Target, a phosphopantetheine-binding protein from Streptosporangiaceae: MTDSGGIVVEPWDDSFETVLRPHLMLLEPGMPIAADLDLREAGLDSLTLIEVLIAIETTYEIEFPDALLTGETFRTPGTLWTAISTIRDVPTGQAAS

Starting antibody Fv, numbered sequentially along each chain: VH: EVQLLESGPGLVKPSQTLSLTCTVSGGSISISNAVWSWIRQHPGKGLEWIGYITGERITAYNPSLKSRVAMSVDTSKNQFSLTLSSVTAADTAVYYCARIDRDILAIDIWGQGTLVTVSS VL: DIQMTQSPSSLSASVGDRVTIACRASQSIDSDLNWYQQKPGKAPKLLIYAASNLHSGVPSRFSGSGSGTDFTLTISSVRPEDFATYFCQQLYELPITFGQGTKVDIK

Co-folded model of the target and the binder:
Amino acid sequence: MTDSGGIVVEPWDDSFETVLRPHLMLLEPGMPIAADLDLREAGLDSLTLIEVLIAIETTYEIEFPDALLTGETFRTPGTLWTAISTIRDVPTGQAAS
Amino acid sequence: EVQLLESGPGLVKPSQTLSLTCTVSGGSISISNAVWSWIRQHPGKGLEWIGYITGERITAYNPSLKSRVAMSVDTSKNQFSLTLSSVTAADTAVYYCARIDRDILAIDIWGQGTLVTVSS
Amino acid sequence: DIQMTQSPSSLSASVGDRVTIACRASQSIDSDLNWYQQKPGKAPKLLIYAASNLHSGVPSRFSGSGSGTDFTLTISSVRPEDFATYFCQQLYELPITFGQGTKVDIK
Repeated sequence: MTDSGGIVVEPWDDSFETVLRPHLMLLEPGMPIAADLDLREAGLDSLTLIEVLIAIETTYEIEFPDALLTGETFRTPGTLWTAISTIRDVPTGQAAS
Repeated sequence: EVQLLESGPGLVKPSQTLSLTCTVSGGSISISNAVWSWIRQHPGKGLEWIGYITGERITAYNPSLKSRVAMSVDTSKNQFSLTLSSVTAADTAVYYCARIDRDILAIDIWGQGTLVTVSS
Repeated sequence: DIQMTQSPSSLSASVGDRVTIACRASQSIDSDLNWYQQKPGKAPKLLIYAASNLHSGVPSRFSGSGSGTDFTLTISSVRPEDFATYFCQQLYELPITFGQGTKVDIK
């Protein structure tokens, strides 16, 4: 989100939401996946986190370093997307996949 | 109604590989709300989680054992298995297979347990 | 790893006594705390999940309370069949960890 005269939509592509939404079983159908959504409240428990990690690594062809496998990384969609973007070495605002 | 039964040798020599199998009856190993786990209990001590495997073969292992542990599922036999390599006397324990119910995040079914002794 | 510490390690009680067992987590685990009963030579049996929910078939004299780091299992009036070892267990994060157990003996 920027304050430079416009509302920035969420920074991720449709693939991110497609990967994430099936594992958010406590999120009501049709609810948007906001960048500050508490993923644990949405159903991302310790067992589901492993499944999301594998799905993300497959979808984005990345491997999470151990240093990023933390509760902070998986707290919100925003923190998770930031970690994915950092690993992909993709400049902010240029990805369109 | 779902029951779990451990099978495998009760005596293993040091440096060998411990192999155990859990047979699931009264239900399918592929049911989506179940996670299949191994837990051990050392003599006179508490419980230690070894790892789990899902019907889709997603695994997670206790970091303390990760380098020596492998788990697998055979859906045609409705079984899941544990191997623990390079065993020592410290691996002597009662080994339980167990079901974790994802809906309650708890172990709701335990096998009867099988004692594995590591001894020369 | 989240360490689970139970107290006391053992206690003696007479039939009819109120028994309380404490479990402390080394960090907040919200309410992701389970209690198990284990009798000698038997596998553990689930009593309470999510800190306070009684598992099917468990007598109502058992109850659980707490959240965050401090949890309690209570047996309101202990019965002869309740003399056993009790374990708490967290599934808030992996690895799954258990308390060291509390043995409840007949006085």

The site was largely helical, with target Leu47, Ile50 and Ile54 offering hydrocarbon surface among the charged Arg40, Asp45 and Glu51. Heavy-chain Tyr52 lay against Leu47, Ile58 against Ile54, and Leu105 against Asp45 and Leu47, while Arg102 formed a salt bridge with Glu51. Light-chain Leu91 and Tyr92 made backbone hydrogen bonds to target Ser46 and Arg40, respectively, and light-chain Leu94 met Ile50. All structures here were computed, so every effect on binding is a prediction rather than a measurement.

The first candidate combined heavy-chain Y52V, A60S and L105F with light-chain Y92W and was predicted to strengthen binding. Heavy-chain Phe105 and light-chain Trp92 kept their predecessors' partners, perhaps covering them better with broad rings. Heavy-chain Ser60 reached target Ile50, although Val52 gave up target Leu47 and Ile58 left target Ile54. All four substitutions were carried forward, their separate contributions unknown.

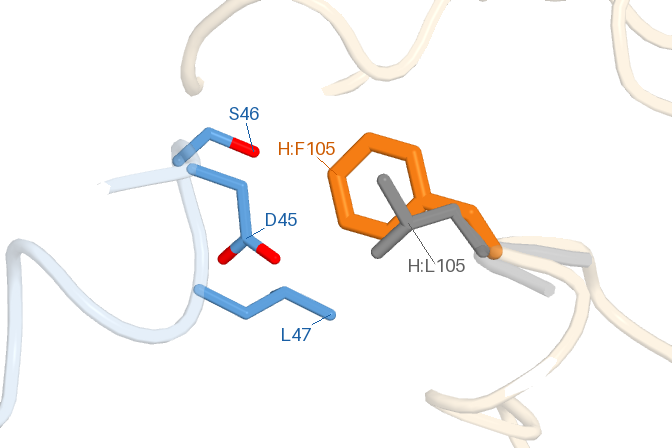
Heavy-chain L105F beside target Asp45, Ser46 and Leu47, with the old side chain gray, the new one orange and the target blue. Throughout, dashed lines are the polar contacts of just the one model drawn; a bond that most other predictions lack is treated as absent in the text.

Adding heavy-chain T54I and D101N was predicted to strengthen binding, and both were retained. Threonine had only grazed target Ile50 and Glu51, whereas the larger, nonpolar isoleucine settled against Leu47 and Glu51. Light-chain Leu94 also regained target Ile50. Heavy-chain position 101 made no steady contact in either form, though removing a negative charge near an acidic site may have helped.

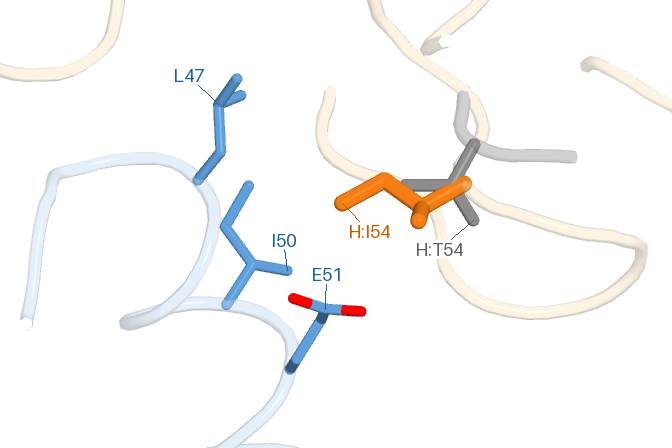
Heavy-chain T54I with target Leu47, Ile50 and Glu51.

Heavy-chain R102G with F105L was predicted to weaken binding greatly. The candidate could not be placed reliably on the target. Glycine could replace neither the arginine's salt bridge to target Glu51 nor its packing against Leu47, a plausible cost on top of losing the phenyl ring.

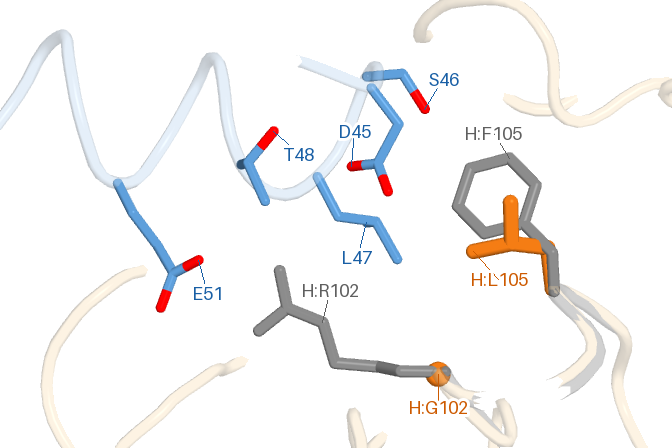
Heavy-chain F105L and R102G, overlaid on the earlier pose, near target Asp45, Leu47 and Glu51.

A candidate carrying heavy-chain V52I and F105T with light-chain W92Q and L94M was also predicted to weaken binding sharply. Heavy-chain Ile52 and light-chain Met94 both rested on target Ile50, but heavy-chain Thr105 merely brushed Asp45, and both it and heavy-chain Ile54 lost Leu47. Light-chain Gln92 preserved the backbone hydrogen bond to target Arg40 without the packing. Trading two rings for smaller polar groups probably left too little surface buried.

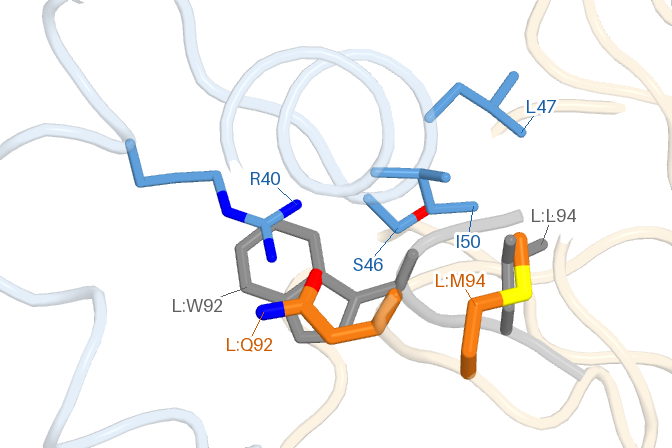
Light-chain L94M and W92Q with target Arg40, Ser46, Leu47 and Ile50.

Heavy-chain F105K together with light-chain E93S was predicted to weaken binding. Heavy-chain Lys105 lay against target Asp45 without forming a salt bridge and abandoned Leu47, suggesting that nonpolar coverage mattered more here than opposite charge. Light-chain position 93 lost a faint contact with target Arg40, while heavy-chain Arg102 gained a hydrogen bond to Thr48.

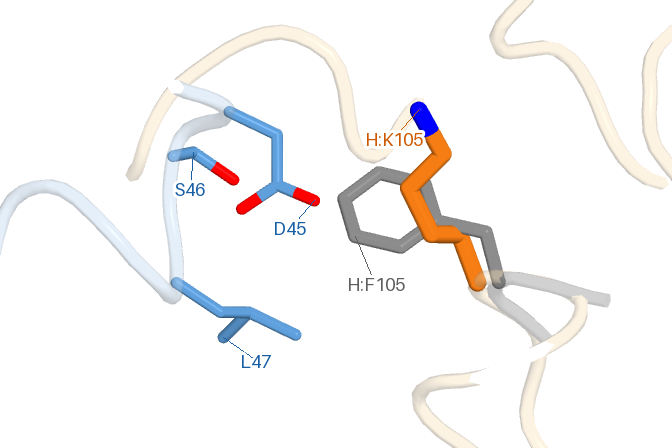
Heavy-chain F105K beside target Asp45, Ser46 and Leu47.

Pairing heavy-chain I54P with R102S was predicted to weaken binding severely, and no dependable complex emerged. Both original residues had contacted target Leu47 and Glu51. Serine was too short and uncharged to stand in for arginine, and proline may have distorted its loop.

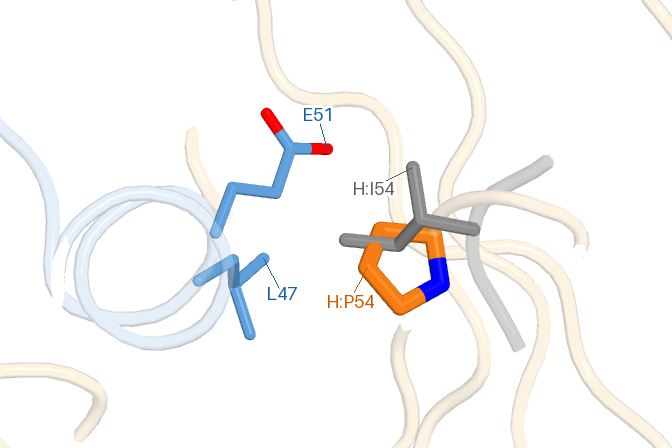
Heavy-chain I54P with target Leu47 and Glu51.

With heavy-chain R102Y and light-chain L94I, the prediction was again much weaker binding. The docking arrangement was uncertain. Tyrosine offered bulk but no positive charge for target Glu51, and isoleucine's earlier branching may have altered the fit against target Ile50.

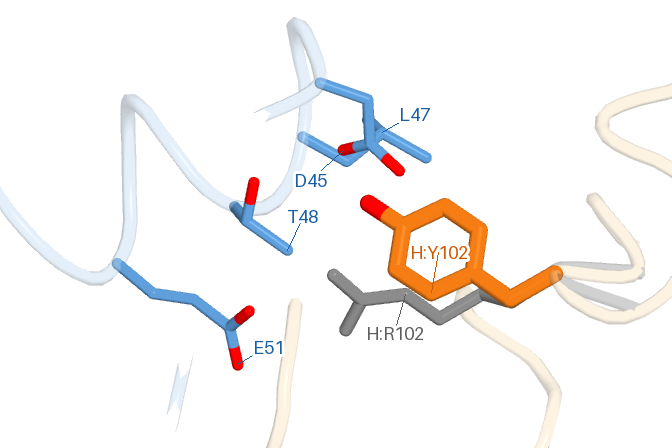
Heavy-chain R102Y, overlaid on the earlier pose, near target Leu47, Thr48 and Glu51.

Heavy-chain I58A with light-chain L94M was predicted to strengthen binding. Heavy-chain Ala58 released target Ile50 but stayed against Glu51, while light-chain Met94 spread from Ile50 onto Ser46 and Leu47. Elsewhere, heavy-chain Val35 met target Leu47, Arg102 hydrogen-bonded to Thr48, and framework Lys66 formed a salt bridge with target Asp66. Less bulk at one position and more flexibility at the other may have let the surfaces settle together. This became the best design so far.

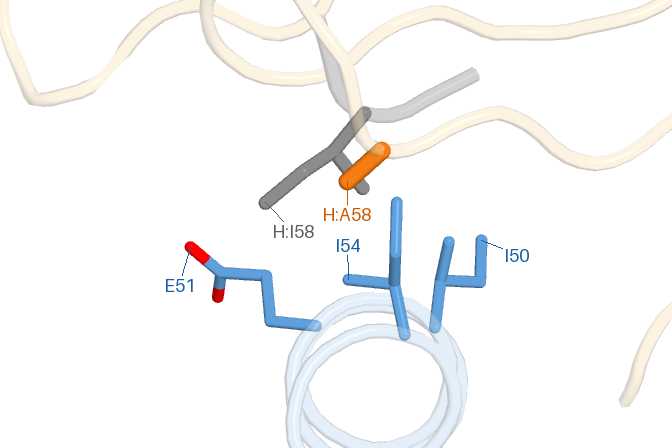
Heavy-chain I58A with target Ile50, Glu51 and Ile54.

Heavy-chain A58L and T59R were together predicted to weaken binding markedly. Leu58 added target Ile54 to its contact with Glu51, while Arg59 lost threonine's light touch on target Ile50 and found no steady partner. These contacts alone did not explain so large a decline.

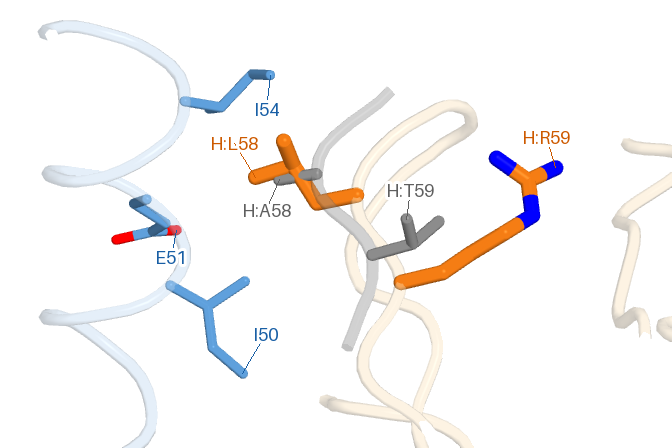
Heavy-chain A58L and T59R near target Ile50, Glu51 and Ile54.

Much weaker binding was predicted for heavy-chain A58Y with light-chain L91S. No trustworthy placement was found. Tyrosine may have crowded the helix around target Glu51. Light-chain Leu91 had bonded to target Ser46 through its backbone, which serine could also do in principle, but its side chain may have supported the loop.

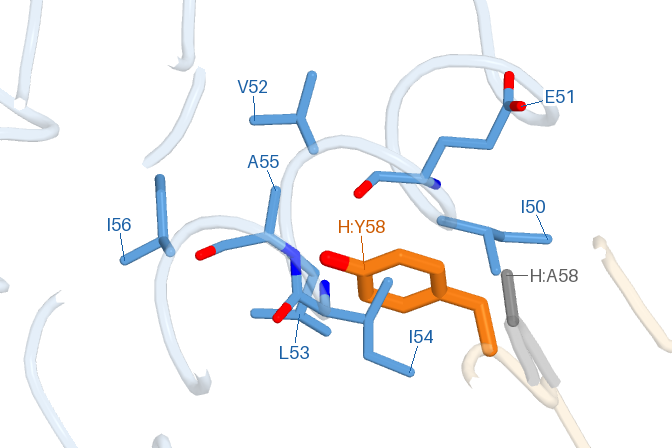
Heavy-chain A58Y, overlaid on the earlier pose, near target Ile50, Glu51 and Ile54.

Combining heavy-chain A58Y, T59W and R102V with light-chain W92D was predicted to weaken binding drastically, leaving the orientation unresolved. Two large rings arrived where small residues had met target Ile50 and Glu51. Valine could not reproduce arginine's polar bonds to target Thr48 and Glu51, and the tryptophan against target Arg40 was gone, so no single cause stood out.

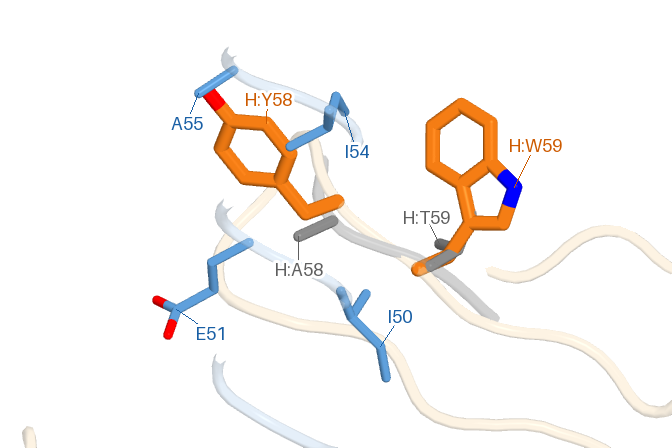
Heavy-chain A58Y and T59W, overlaid on the earlier pose, near target Ile50, Glu51 and Ile54.

Heavy-chain V35A with R102F was predicted to weaken binding substantially, and the model settled on no convincing complex. Both positions had touched target Leu47. Alanine offered less reach, and phenylalanine, though suited to leucine, had no polar group for target Thr48 or Glu51.

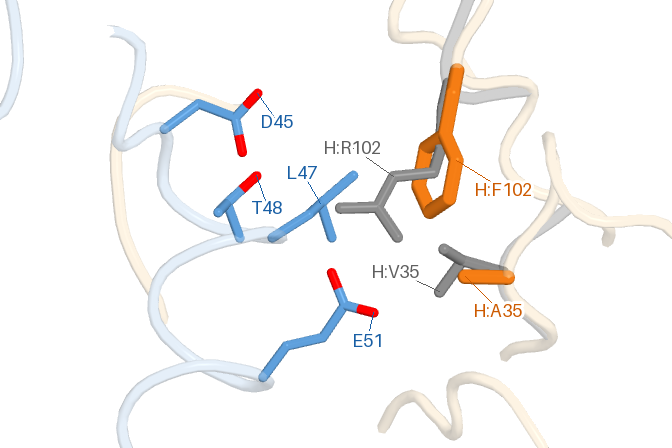
Heavy-chain R102F and V35A, overlaid on the earlier pose, near target Leu47, Thr48 and Glu51.

The candidate with heavy-chain V52F, I54W, T59G and R102L was likewise predicted to weaken binding greatly. Its position on the target remained uncertain. The new rings may have overfilled the space around target Leu47 and Ile50, glycine may have loosened the loop, and leucine removed the charge facing target Glu51.

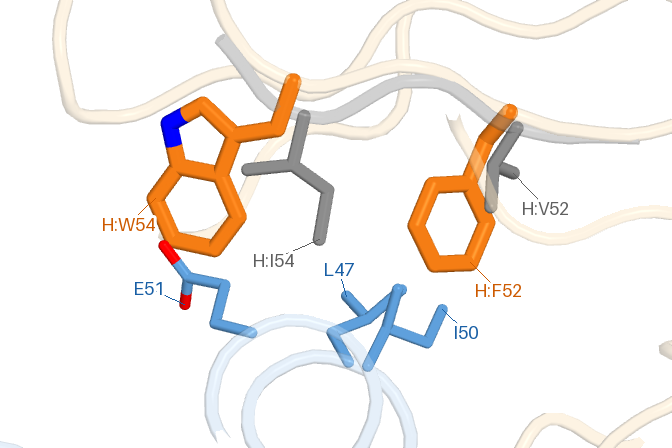
Heavy-chain I54W and V52F, overlaid on the earlier pose, near target Leu47, Ile50 and Glu51.

Heavy-chain F105L plus light-chain W92D was predicted to weaken binding. Light-chain Asp92 kept the backbone hydrogen bond to target Arg40 and exchanged ring packing for a salt bridge. Heavy-chain Leu105 held target Leu47 but lost Asp45, and heavy-chain Arg102 slipped off Leu47. The new ion pair, which would compete with water, apparently did not repay the lost packing.

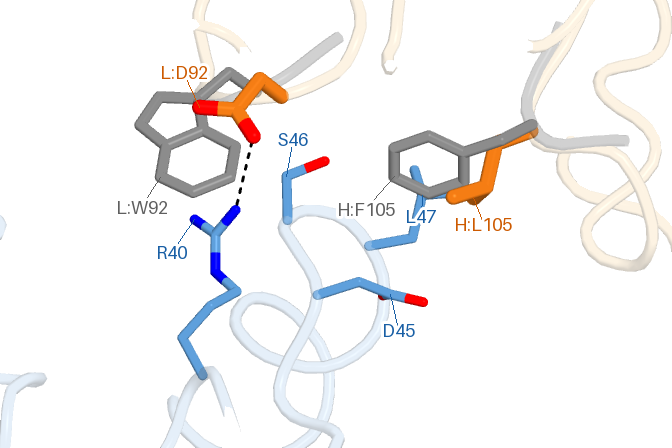
Heavy-chain F105L and light-chain W92D with target Arg40, Asp45 and Leu47.

Restoring four starting residues through heavy-chain I54T and F105L and light-chain W92Y and M94L was predicted to weaken binding by a wide margin. Heavy-chain Leu105 and light-chain Tyr92 kept the same partners, but heavy-chain Thr54 only skimmed the target and light-chain Leu94 retreated to Ile50. Heavy-chain Val35 and Ala58 also lost their contacts. Light-chain Asp32 gained a salt bridge to target Arg40 and light-chain Leu91 met Leu47, seemingly too little to offset the thinner packing.

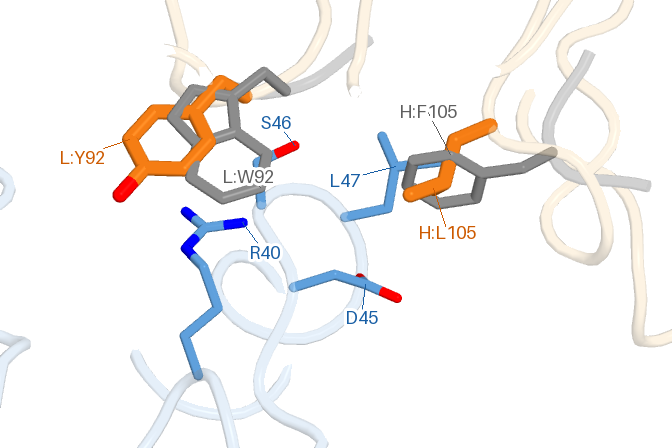
Heavy-chain F105L and light-chain W92Y with target Arg40, Asp45 and Leu47.

Heavy-chain S60F and R102E with light-chain W92S and E93L were predicted to weaken binding profoundly. No credible arrangement resulted. Heavy-chain Glu102 would probably repel target Glu51, and Phe60 might crowd target Ile50. The light-chain substitutions removed the ring and the acidic group beside target Arg40.

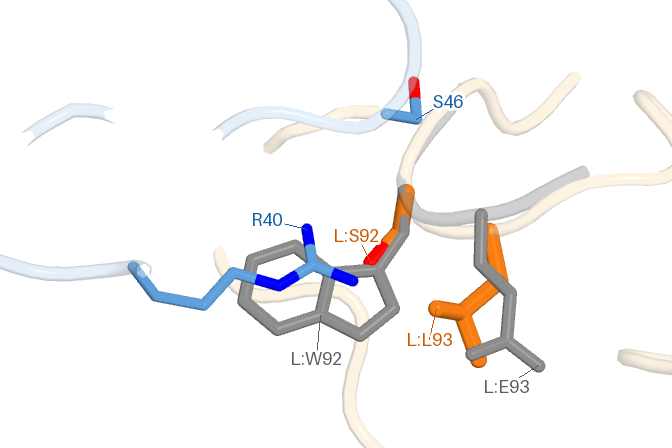
Light-chain W92S and E93L, overlaid on the earlier pose, near target Arg40 and Ser46.

The best design overall carried heavy-chain Y52V, T54I, I58A, A60S, D101N and L105F with light-chain Y92W and L94M. It had a confidently modelled interface and was predicted to bind far more strongly than the starting antibody.

Its sequence: VH: EVQLLESGPGLVKPSQTLSLTCTVSGGSISISNAVWSWIRQHPGKGLEWIGVIIGERATSYNPSLKSRVAMSVDTSKNQFSLTLSSVTAADTAVYYCARINRDIFAIDIWGQGTLVTVSS VL: DIQMTQSPSSLSASVGDRVTIACRASQSIDSDLNWYQQKPGKAPKLLIYAASNLHSGVPSRFSGSGSGTDFTLTISSVRPEDFATYFCQQLWEMPITFGQGTKVDIK

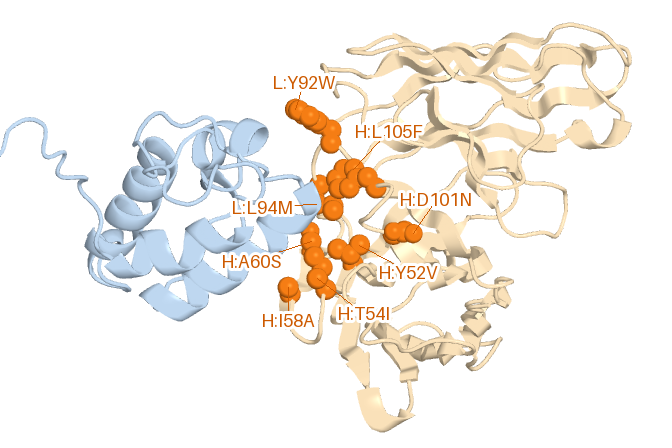
The whole final complex, with the target pale blue, the binder pale orange and side chains differing from the start as orange spheres.

For this target, the predictions favored nonpolar enclosure of Leu47 and Ile50, supplied by heavy-chain Val35, Ile54 and Phe105 and flexible light-chain Met94. They favored arginine at heavy-chain 102, whose long stem covered target Leu47 while its charged tip engaged Thr48 and Glu51. Every candidate replacing it lost a reliable placement, although each carried other substitutions too. Tryptophan at light-chain 92 suited target Arg40, backbone hydrogen bonds from light-chain 91 and 92 held Ser46 and Arg40, and heavy-chain Lys66 paired with target Asp66 from the framework.

The predictions argued against bulky residues at heavy-chain 58 to 60, and against trading the rings at heavy-chain 105 and light-chain 92 for smaller or polar side chains, even of complementary charge. Since substitutions always came in groups, these preferences remained inferences from recurring patterns.